# Substitutions in a minibinder against a Megasphaera sigma factor

The target was a sigma-70 family RNA polymerase sigma factor from Megasphaera, possibly a single domain of it.

Target sequence: MTNENKVQWKWTLDVLSRAKDGDTAAFSQLAEQYGPLMGAVSSRYVSYYTDLSEARQAALRGLHEAVCRWDGTHFSSLQQLHYFLKKEIHRYVRNETARMAYDRRHYGQSIDSGGQWTDLPDAMADDAPGPAEAAIETERNQILQKALQNLPPRERQIVTGRIYENKTVRELGAHFGVTHQYISKIYGKAIQKLRDWLTPYDIQPT

Starting minibinder: SLASLGFSEEQIAEFKEEAEELKEDAEEDGLDDDDVDDLIFNFARSKLIWYLGSASPYAIVQLVIYLMA

The predicted pose of the binder on its target:
């Protein structure tokens, strides 16, 4: 871990945030910084597209989707961000190509996906879940809350910070004044207890 | 369970396989266990948002339990 890595990390996070807010120059900077990743994804899936340029457009759509769907999760390192983007872009293009292969088998032609970053057709204002779905969600939340109350206070605080506050193990370590390795160990213990307590509500194949 | 969230057994198996590939890639590039734990959490949340449109706390816990098992 070097000062250069810390500077590049903060710069990359700033660019990511600006791109999420719609800054097209920031998005272009991300695309350039991740050019080797764009090339790798493009080359892997090029057989589904007219040419490499079209495959690269698909990879760029994947990057844009990953940026837009990023929920402000705080990554602990540049490597974490890199593997988040790698997996999200790869999954996006794989899903697009799988849909194209299905359409070719059933309709004999590709669906035109376009290269624009426009919203899908407007849905009506989002609906609240129906009464049955709302009851299920309420019961699930109560089940989780009961299980969390069974955890020792430190374990409960760590799990709550991860799940409800979207904090990393490093952020929790700083908050509690302990190492992030210790947080990870306690988190693992808490998850195992939750597994044991939540099993009666689910079937878990081994 | 993930089945109660609306995922098929095939989807559940795919999530586990993808998570193992993520761990292997991360380990190959030298990330430590706590970085991997953060990656698995973010992976789980991203899957729920992508496939279900949202990531409720219950769903996150269920998927994380499965992926860390």
């Amino acid at each position: 871990m070097t000062n250069e890595n810390k500077v590049q990390w903060k710069w990359t996070l700033d660019v990511l945030s600006r791109a999420k807010d719609g800054d097209t120059a920031a998005f272009s900077q991300l695309a350039e910084q991740y050019g080797p990743l764009m090339g790798a994804v493009s080359s892997r899936y090029v057989s589904y597209y007219t040419d490499l340029s079209e495959a690269r457009q698909a990879a760029l759509r994947g990057l844009h989707e990953a940026v837009c769907r990023w929920d402000g999760t705080h990554f602990s390192s540049l490597q974490q961000l890199h593997y988040f983007l790698k997996k999200e872009i790869h999954r996006y293009v794989r899903n697009e190509t799988a849909r194209m292969a299905y359409d070719r088998r059933h309709y004999g032609q590709s669906i035109d996906s376009g290269g624009q970053w426009t919203d899908l057709p407007d849905a009506m204002a989002d609906d609240a879940p129906g009464p049955a779905e709302a009851a299920i969600e309420t019961e699930r939340n109560q089940i989780l809350q009961k299980a969390l109350q069974n955890l020792p206070p430190r374990e409960r605080q760590i799990v709550t910070g991860r799940i409800y506050e979207n904090k990393t193990v490093r952020e929790l370590g700083a908050h509690f004044g302990v190492t992030h390795q210790y947080i990870s160990k306690i988190y693992g213990k808490a998850i195992q207890k939750l597994r044991d307590w939540l099993t009666p509500y689910d079937i878990q194949p081994t | 369970s993930l089945a109660s969230l609306g995922f098929s057994e095939e989807q559940i198996a795919e999530f586990k396989e993808e998570a193992e590939e993520l761990k292997e890639d991360a380990e190959e590039d030298g990330l430590d266990d706590d970085d991997v734990d953060d990656l698995i959490f973010n992976f789980a949340r991203s899957k729920l948002i992508w496939y279900l449109g949202s990531a409720s706390p219950y769903a996150i816990v269920q998927l994380v339990i499965y992926l860390m098992a």

All structures and binding effects here were computed, and only experiments could confirm them.

## Candidate 1: V64L

V64, in the binder's third helix, just grazed the target's Y187 and I191. With leucine there, predicted affinity rose sharply, and this became the working design.

L64 kept those light contacts and also reached target I163, while the binder's V61 took over from I65 against target L194. The longer side chain probably filled this hydrophobic patch better, although the contact changes were modest for so large a gain.

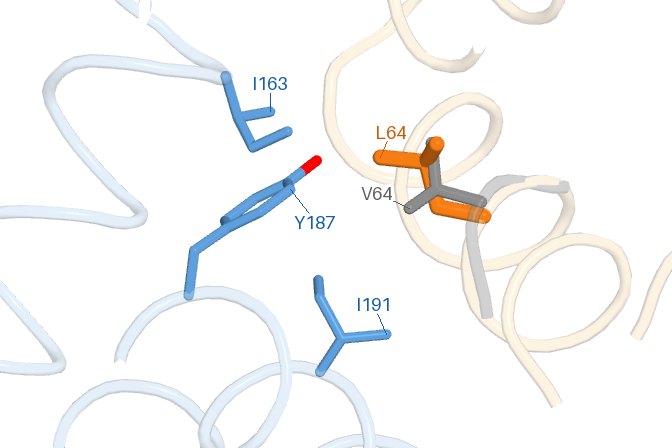
V64L beside target I163, Y187 and I191, with the old side chain gray, the new one orange and target residues blue. Only one of the repeated predictions is pictured each time, with dashes for its possible hydrogen bonds; the description keeps to bonds found in a majority of the models.

## Candidate 2: Y58H

The binder's Y58, also in helix 3, lay against target R140. The predicted effect of histidine was strongly negative.

H58 still met R140, but the binder moved, losing the backbone hydrogen bond from its S1 to target D202 and the salt bridges from its E18 and E21 to target R94 and K87. Tyrosine's larger, electron-rich ring may make a better partner for arginine.

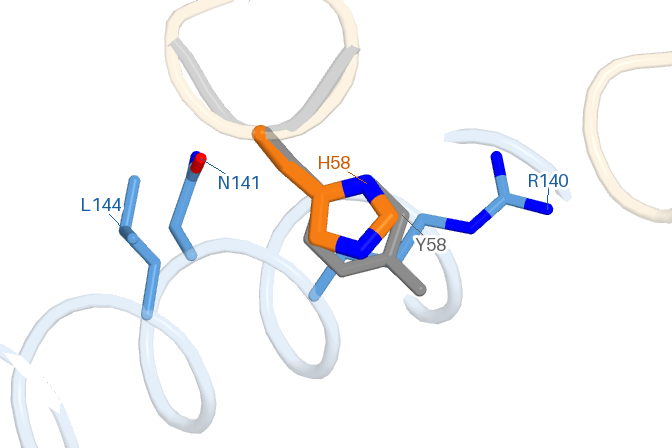
Y58H near target R140, N141 and L144, with the old binder laid onto the new pose.

## Candidate 3: N42S

N42, in the binder's second helix, rested against target H74 and F75. Predicted affinity fell with serine, so asparagine stayed.

The new serine retained only F75, and among other changes the neighboring binder F41 came away from target I163. Serine was perhaps too short to support this part of the interface.

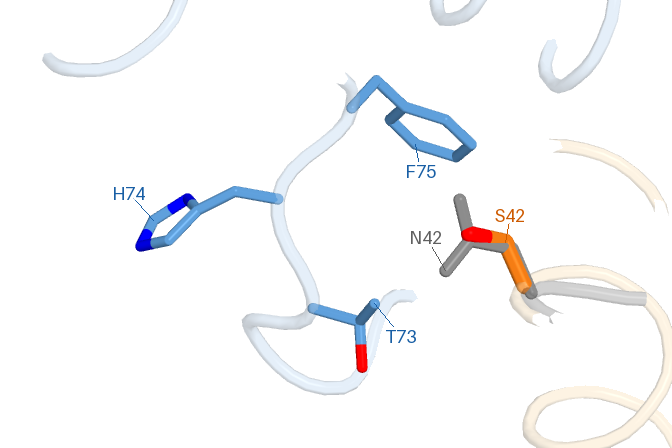
N42S with target T73, H74 and F75.

## Candidate 4: S1G + Y58R

The binder's N-terminal S1 made a backbone hydrogen bond to target D202, and Y58 leaned on target R140. Together these substitutions lowered predicted affinity steeply.

The complex could not be modelled reliably, leaving no contacts to interpret. Arginine facing R140 could be repulsive, and losing tyrosine had already proved costly, but a contribution from S1G could not be excluded.

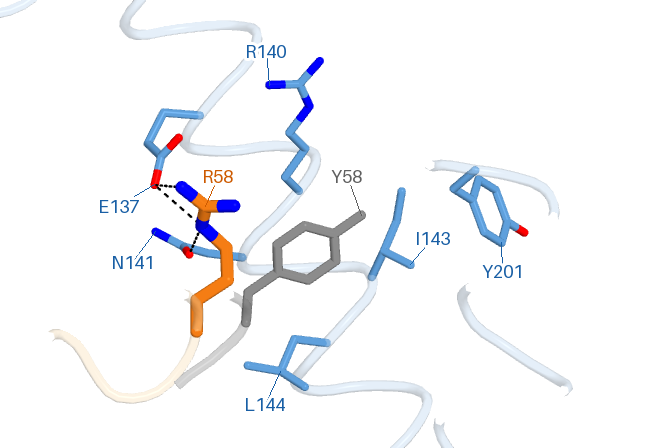
Y58R among target E137, R140, N141, I143, L144 and Y201.

## Candidate 5: R45A + V61W

In helix 2, the binder's R45 formed a salt bridge with target D71 and a hydrogen bond with H74. In helix 3, V61 sat against target L144, I163 and L194. The pair had a large negative predicted effect.

Again no trustworthy binding arrangement emerged. Alanine could not make the arginine's polar contacts, and tryptophan may have overcrowded the valine's site; either could have been responsible.

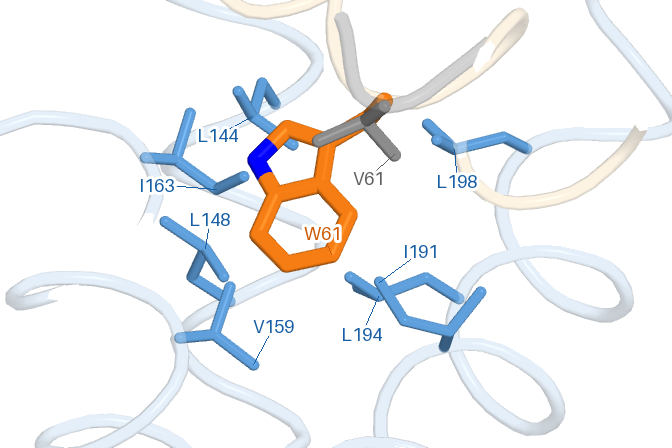
V61W laid onto the earlier design's pose, among target L144, L148, V159, I163, I191, L194 and L198.

## Candidate 6: A3L + D25E

A3, in the binder's N-terminal loop, brushed target Q204, while D25 in helix 1 lightly met target Y83 and K86. Predicted affinity was essentially unchanged, and the pair was set aside.

L3 found no lasting partner. E25 settled against Y83 as the binder's L31 left it, so the longer acid may simply have traded one contact for another.

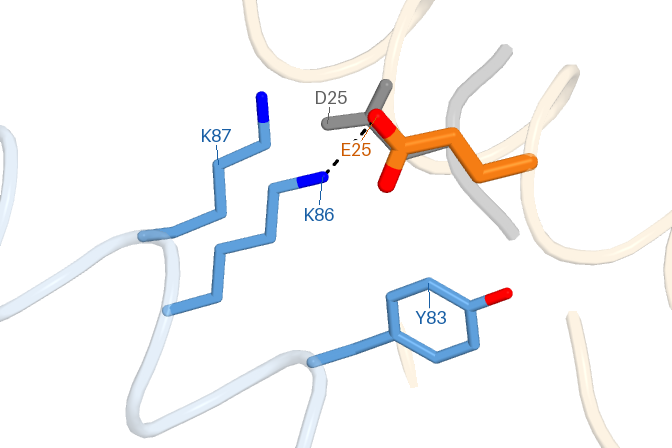
D25E next to target Y83, K86 and K87.

## Candidate 7: D35S + S54R

The binder's D35, in helix 2, hydrogen-bonded to target Q80 and paired with R170, whereas S54, in the loop after that helix, had no regular partner. The predicted effect was neutral, and neither substitution was kept.

S35 gave up both polar interactions, while R54 reached target P129 and formed a salt bridge with E137. Gain and loss may have cancelled.

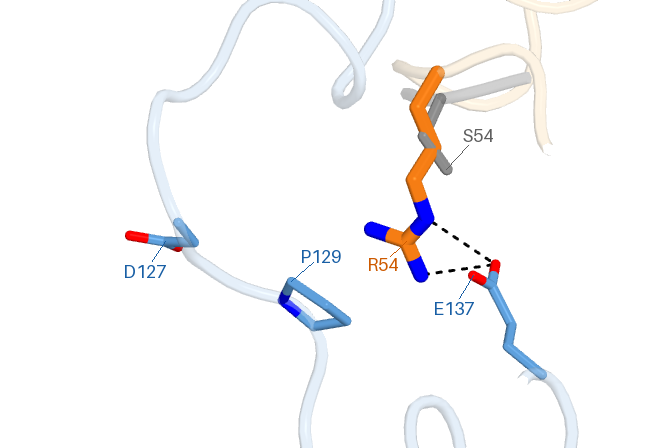
S54R with target D127, P129 and E137.

## Candidate 8: L64I

The working design's L64 lightly contacted target I163, Y187 and I191. Isoleucine lowered predicted affinity, and leucine was retained.

I64 pressed against I191 alone. The binder repositioned, and its E21 lost target K87 while its D29 and L31 lost Y83. Isoleucine and valine both branch at the beta carbon, and both trailed leucine, suggesting that shape mattered beyond hydrophobic bulk.

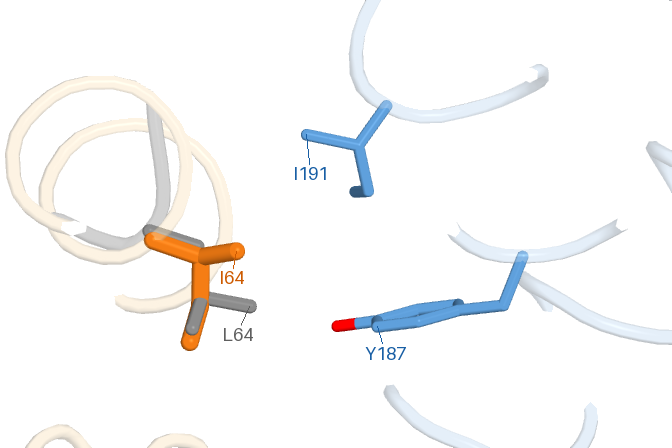
L64I beside target Y187 and I191, with the old binder laid onto the new pose.

## Candidate 9: A3L + V61A

The binder's A3 still skimmed target Q204, and V61 nestled against target L144, I163 and L194. Here the predicted effect was positive, and both substitutions entered the working design.

L3 again had no persistent contact, and A61 only grazed target L144, I163 and L198. In helix 2, binder D38 gained target V169, and binder F41 and R45 gained N166, although some polar contacts elsewhere disappeared. A smaller residue at 61 may have let the binder seat differently. A3L's earlier neutral pairing pointed toward V61A, but neither was tested alone.

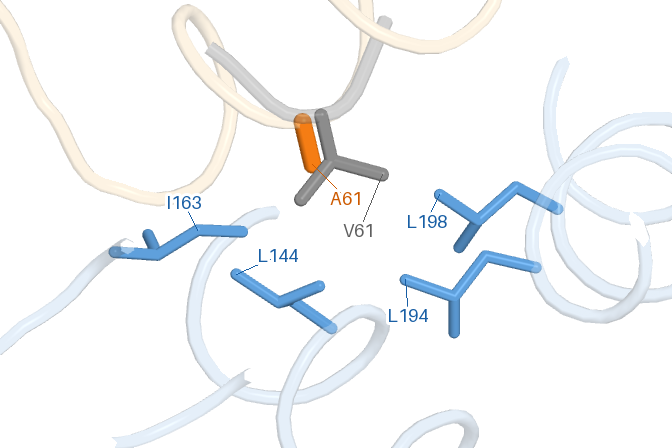
V61A with target L144, I163, L194 and L198.

## Candidate 10: S8T + W50Y

S8, in the binder's N-terminal loop, had no consistent target contact, and W50 in helix 2 lay against target R69. Predicted affinity hardly moved, so the working design stood.

T8 remained unengaged. In an altered pose, Y50 only brushed target L120, and binder D38 lost its hydrogen bond to target Q80. The tryptophan's contact with R69 appeared dispensable.

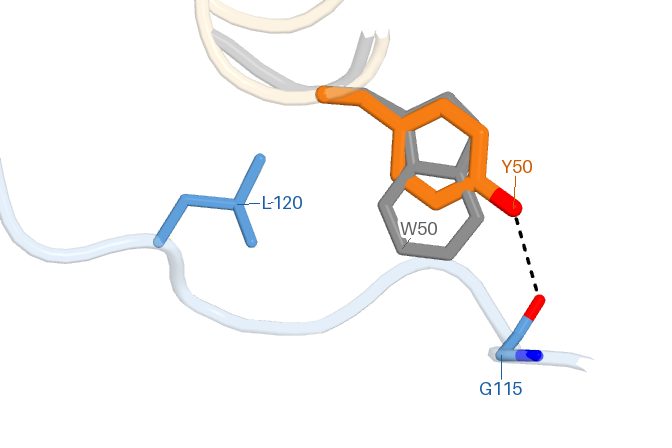
W50Y near target G115 and L120, with the old binder laid onto the new pose.

## Candidate 11: W50D + A69W

The binder's W50 rested on target R69, and its C-terminal A69 was in slight contact with target Q192 and R195. With both replaced, predicted affinity dropped a long way.

W69 lay against target G188, I191 and R195, but D50 found no stable partner, and the displaced binder lost the hydrogen bonds from D35 and D38 to target Q80. Exchanging an aromatic ring for a charge at 50 was a plausible cause, as was the added terminal bulk.

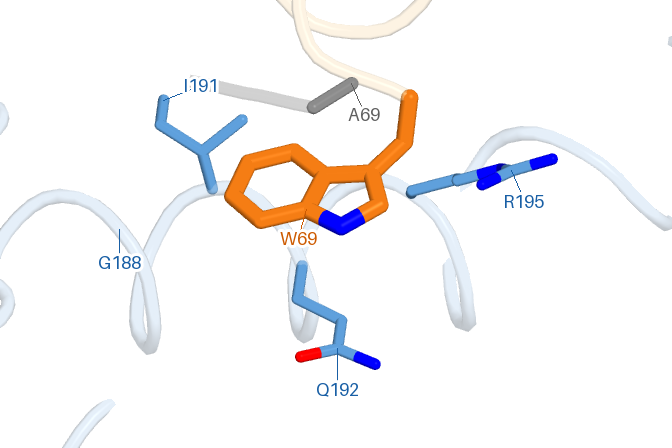
A69W against target G188, I191, Q192 and R195.

## Candidate 12: S8T + E17A

Neither the binder's loop residue S8 nor E17 in helix 1 engaged the target consistently. The predicted effect was negligible, and the pair was not adopted.

T8 and A17 were equally unengaged, as might be expected for positions outside the interface.

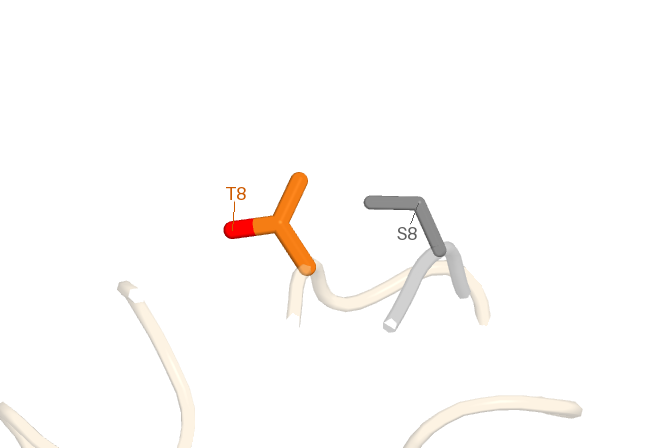
S8T, with no target residue close enough to be drawn.

## Candidate 13: F41M + A69Q

F41, in the binder's helix 2, contacted target R162 and N166, while A69 lay at the edge of target Q192 and R195. Predicted affinity stayed about level, leaving the working design as it was.

M41 kept only R162, and Q69 resembled the alanine in its contacts. As the binder moved, its D37 and Q62 gained hydrogen bonds to target R162 and D202, but its D35 left Q80, perhaps offsetting them.

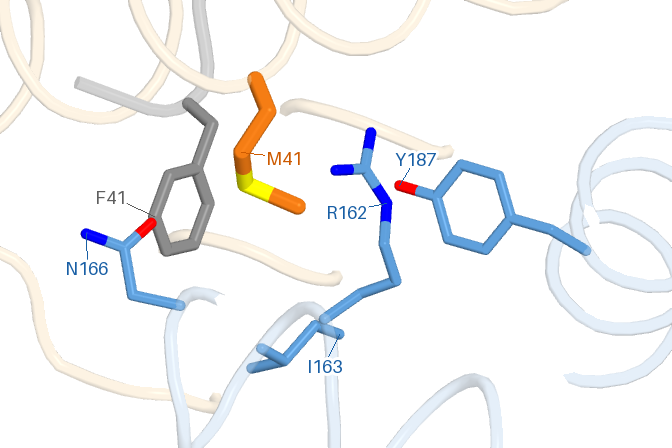
F41M with target R162, I163, N166 and Y187.

## Candidate 14: F41M + W50Y

Both positions lay in the binder's helix 2, F41 against target R162 and N166, and W50 against target R69. Predicted affinity rose, and the pair was carried forward.

The binder adopted a new pose, with M41 on R162 and Y50 against target S42, S43 and L52. Binder D29 gained a salt bridge to target R94, and binder D37 and N42 gained backbone hydrogen bonds to target R162 and S47, while contacts with target Y83 and Q80 were lost. Each substitution had appeared in a neutral pair, so the two slimmer side chains may have been needed together to permit this seating.

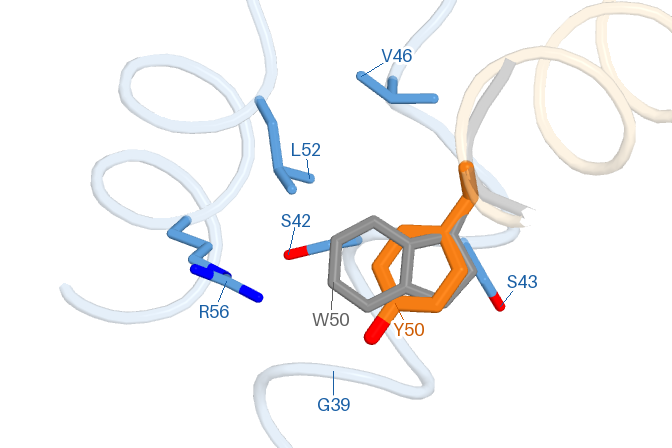
W50Y among target G39, S42, S43, V46, L52 and R56, with the old binder laid onto the new pose.

## Candidate 15: S4A + S8T

In the binder's N-terminal loop, S4 made a backbone hydrogen bond to target R140, and S8 had no steady partner. The predicted effect was negative, so both serines remained.

A4 preserved that bond and T8 stayed free, yet the binder moved, separating its D29 from target R94 and breaking its N42 hydrogen bonds to target S47 and Y48. The earlier neutral pairs containing S8T cast suspicion on S4A, but the local contacts did not explain the loss.

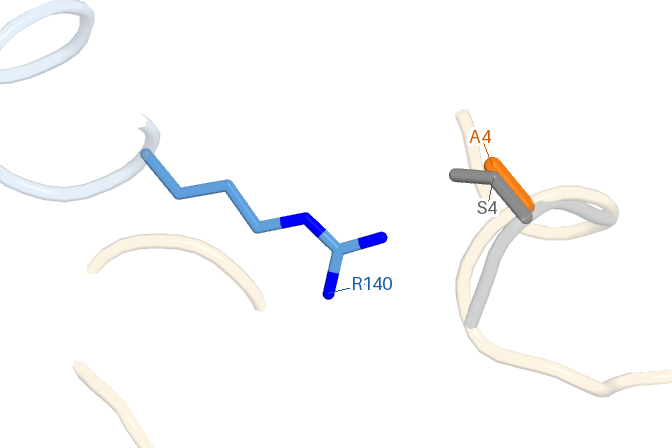
S4A beside target R140, with the old binder laid onto the new pose.

## The final design

Candidate 14 was the best overall, carrying A3L + F41M + W50Y + V61A + V64L. Its predicted affinity was far above that of the start, and its interface was modelled with confidence.

Final minibinder: SLLSLGFSEEQIAEFKEEAEELKEDAEEDGLDDDDVDDLIMNFARSKLIYYLGSASPYAIAQLLIYLMA

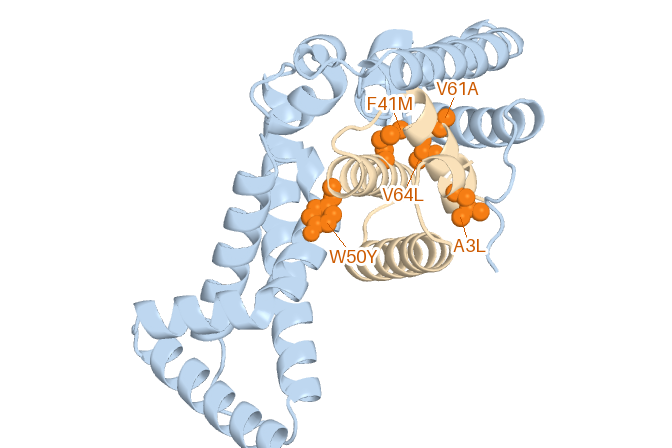
The final complex, with the target pale blue, the binder pale orange and side chains that differ from the start as orange spheres.

## What this target wants from a binder

The predictions favored a hydrophobic face on helix 3, with binder I60, L64, I65 and M68 covering target I163, Y187, I191, L194 and L198. Leucine was preferred at 64, and tyrosine at 58 against target R140. Alanine suited 61, at least alongside A3L.

Charged and polar groups carried much of the rest. Binder D32, D34 and D35 paired with target R170, D38 with R162, and E21 and D29 with R44 and R94. Further along helix 2, binder N42, S46 and K47 hydrogen-bonded to the target's S43 to Y48 stretch, and R45 to N166. Methionine at 41 and tyrosine at 50 were favored as a pair.

The predictions argued against beta-branched residues at 64, histidine at 58 and serine at 42. They also disfavored S1G + Y58R, R45A + V61W, W50D + A69W and S4A + S8T, though only as pairs. New contacts alone did not ensure a predicted gain; how the whole binder sat seemed to matter as much.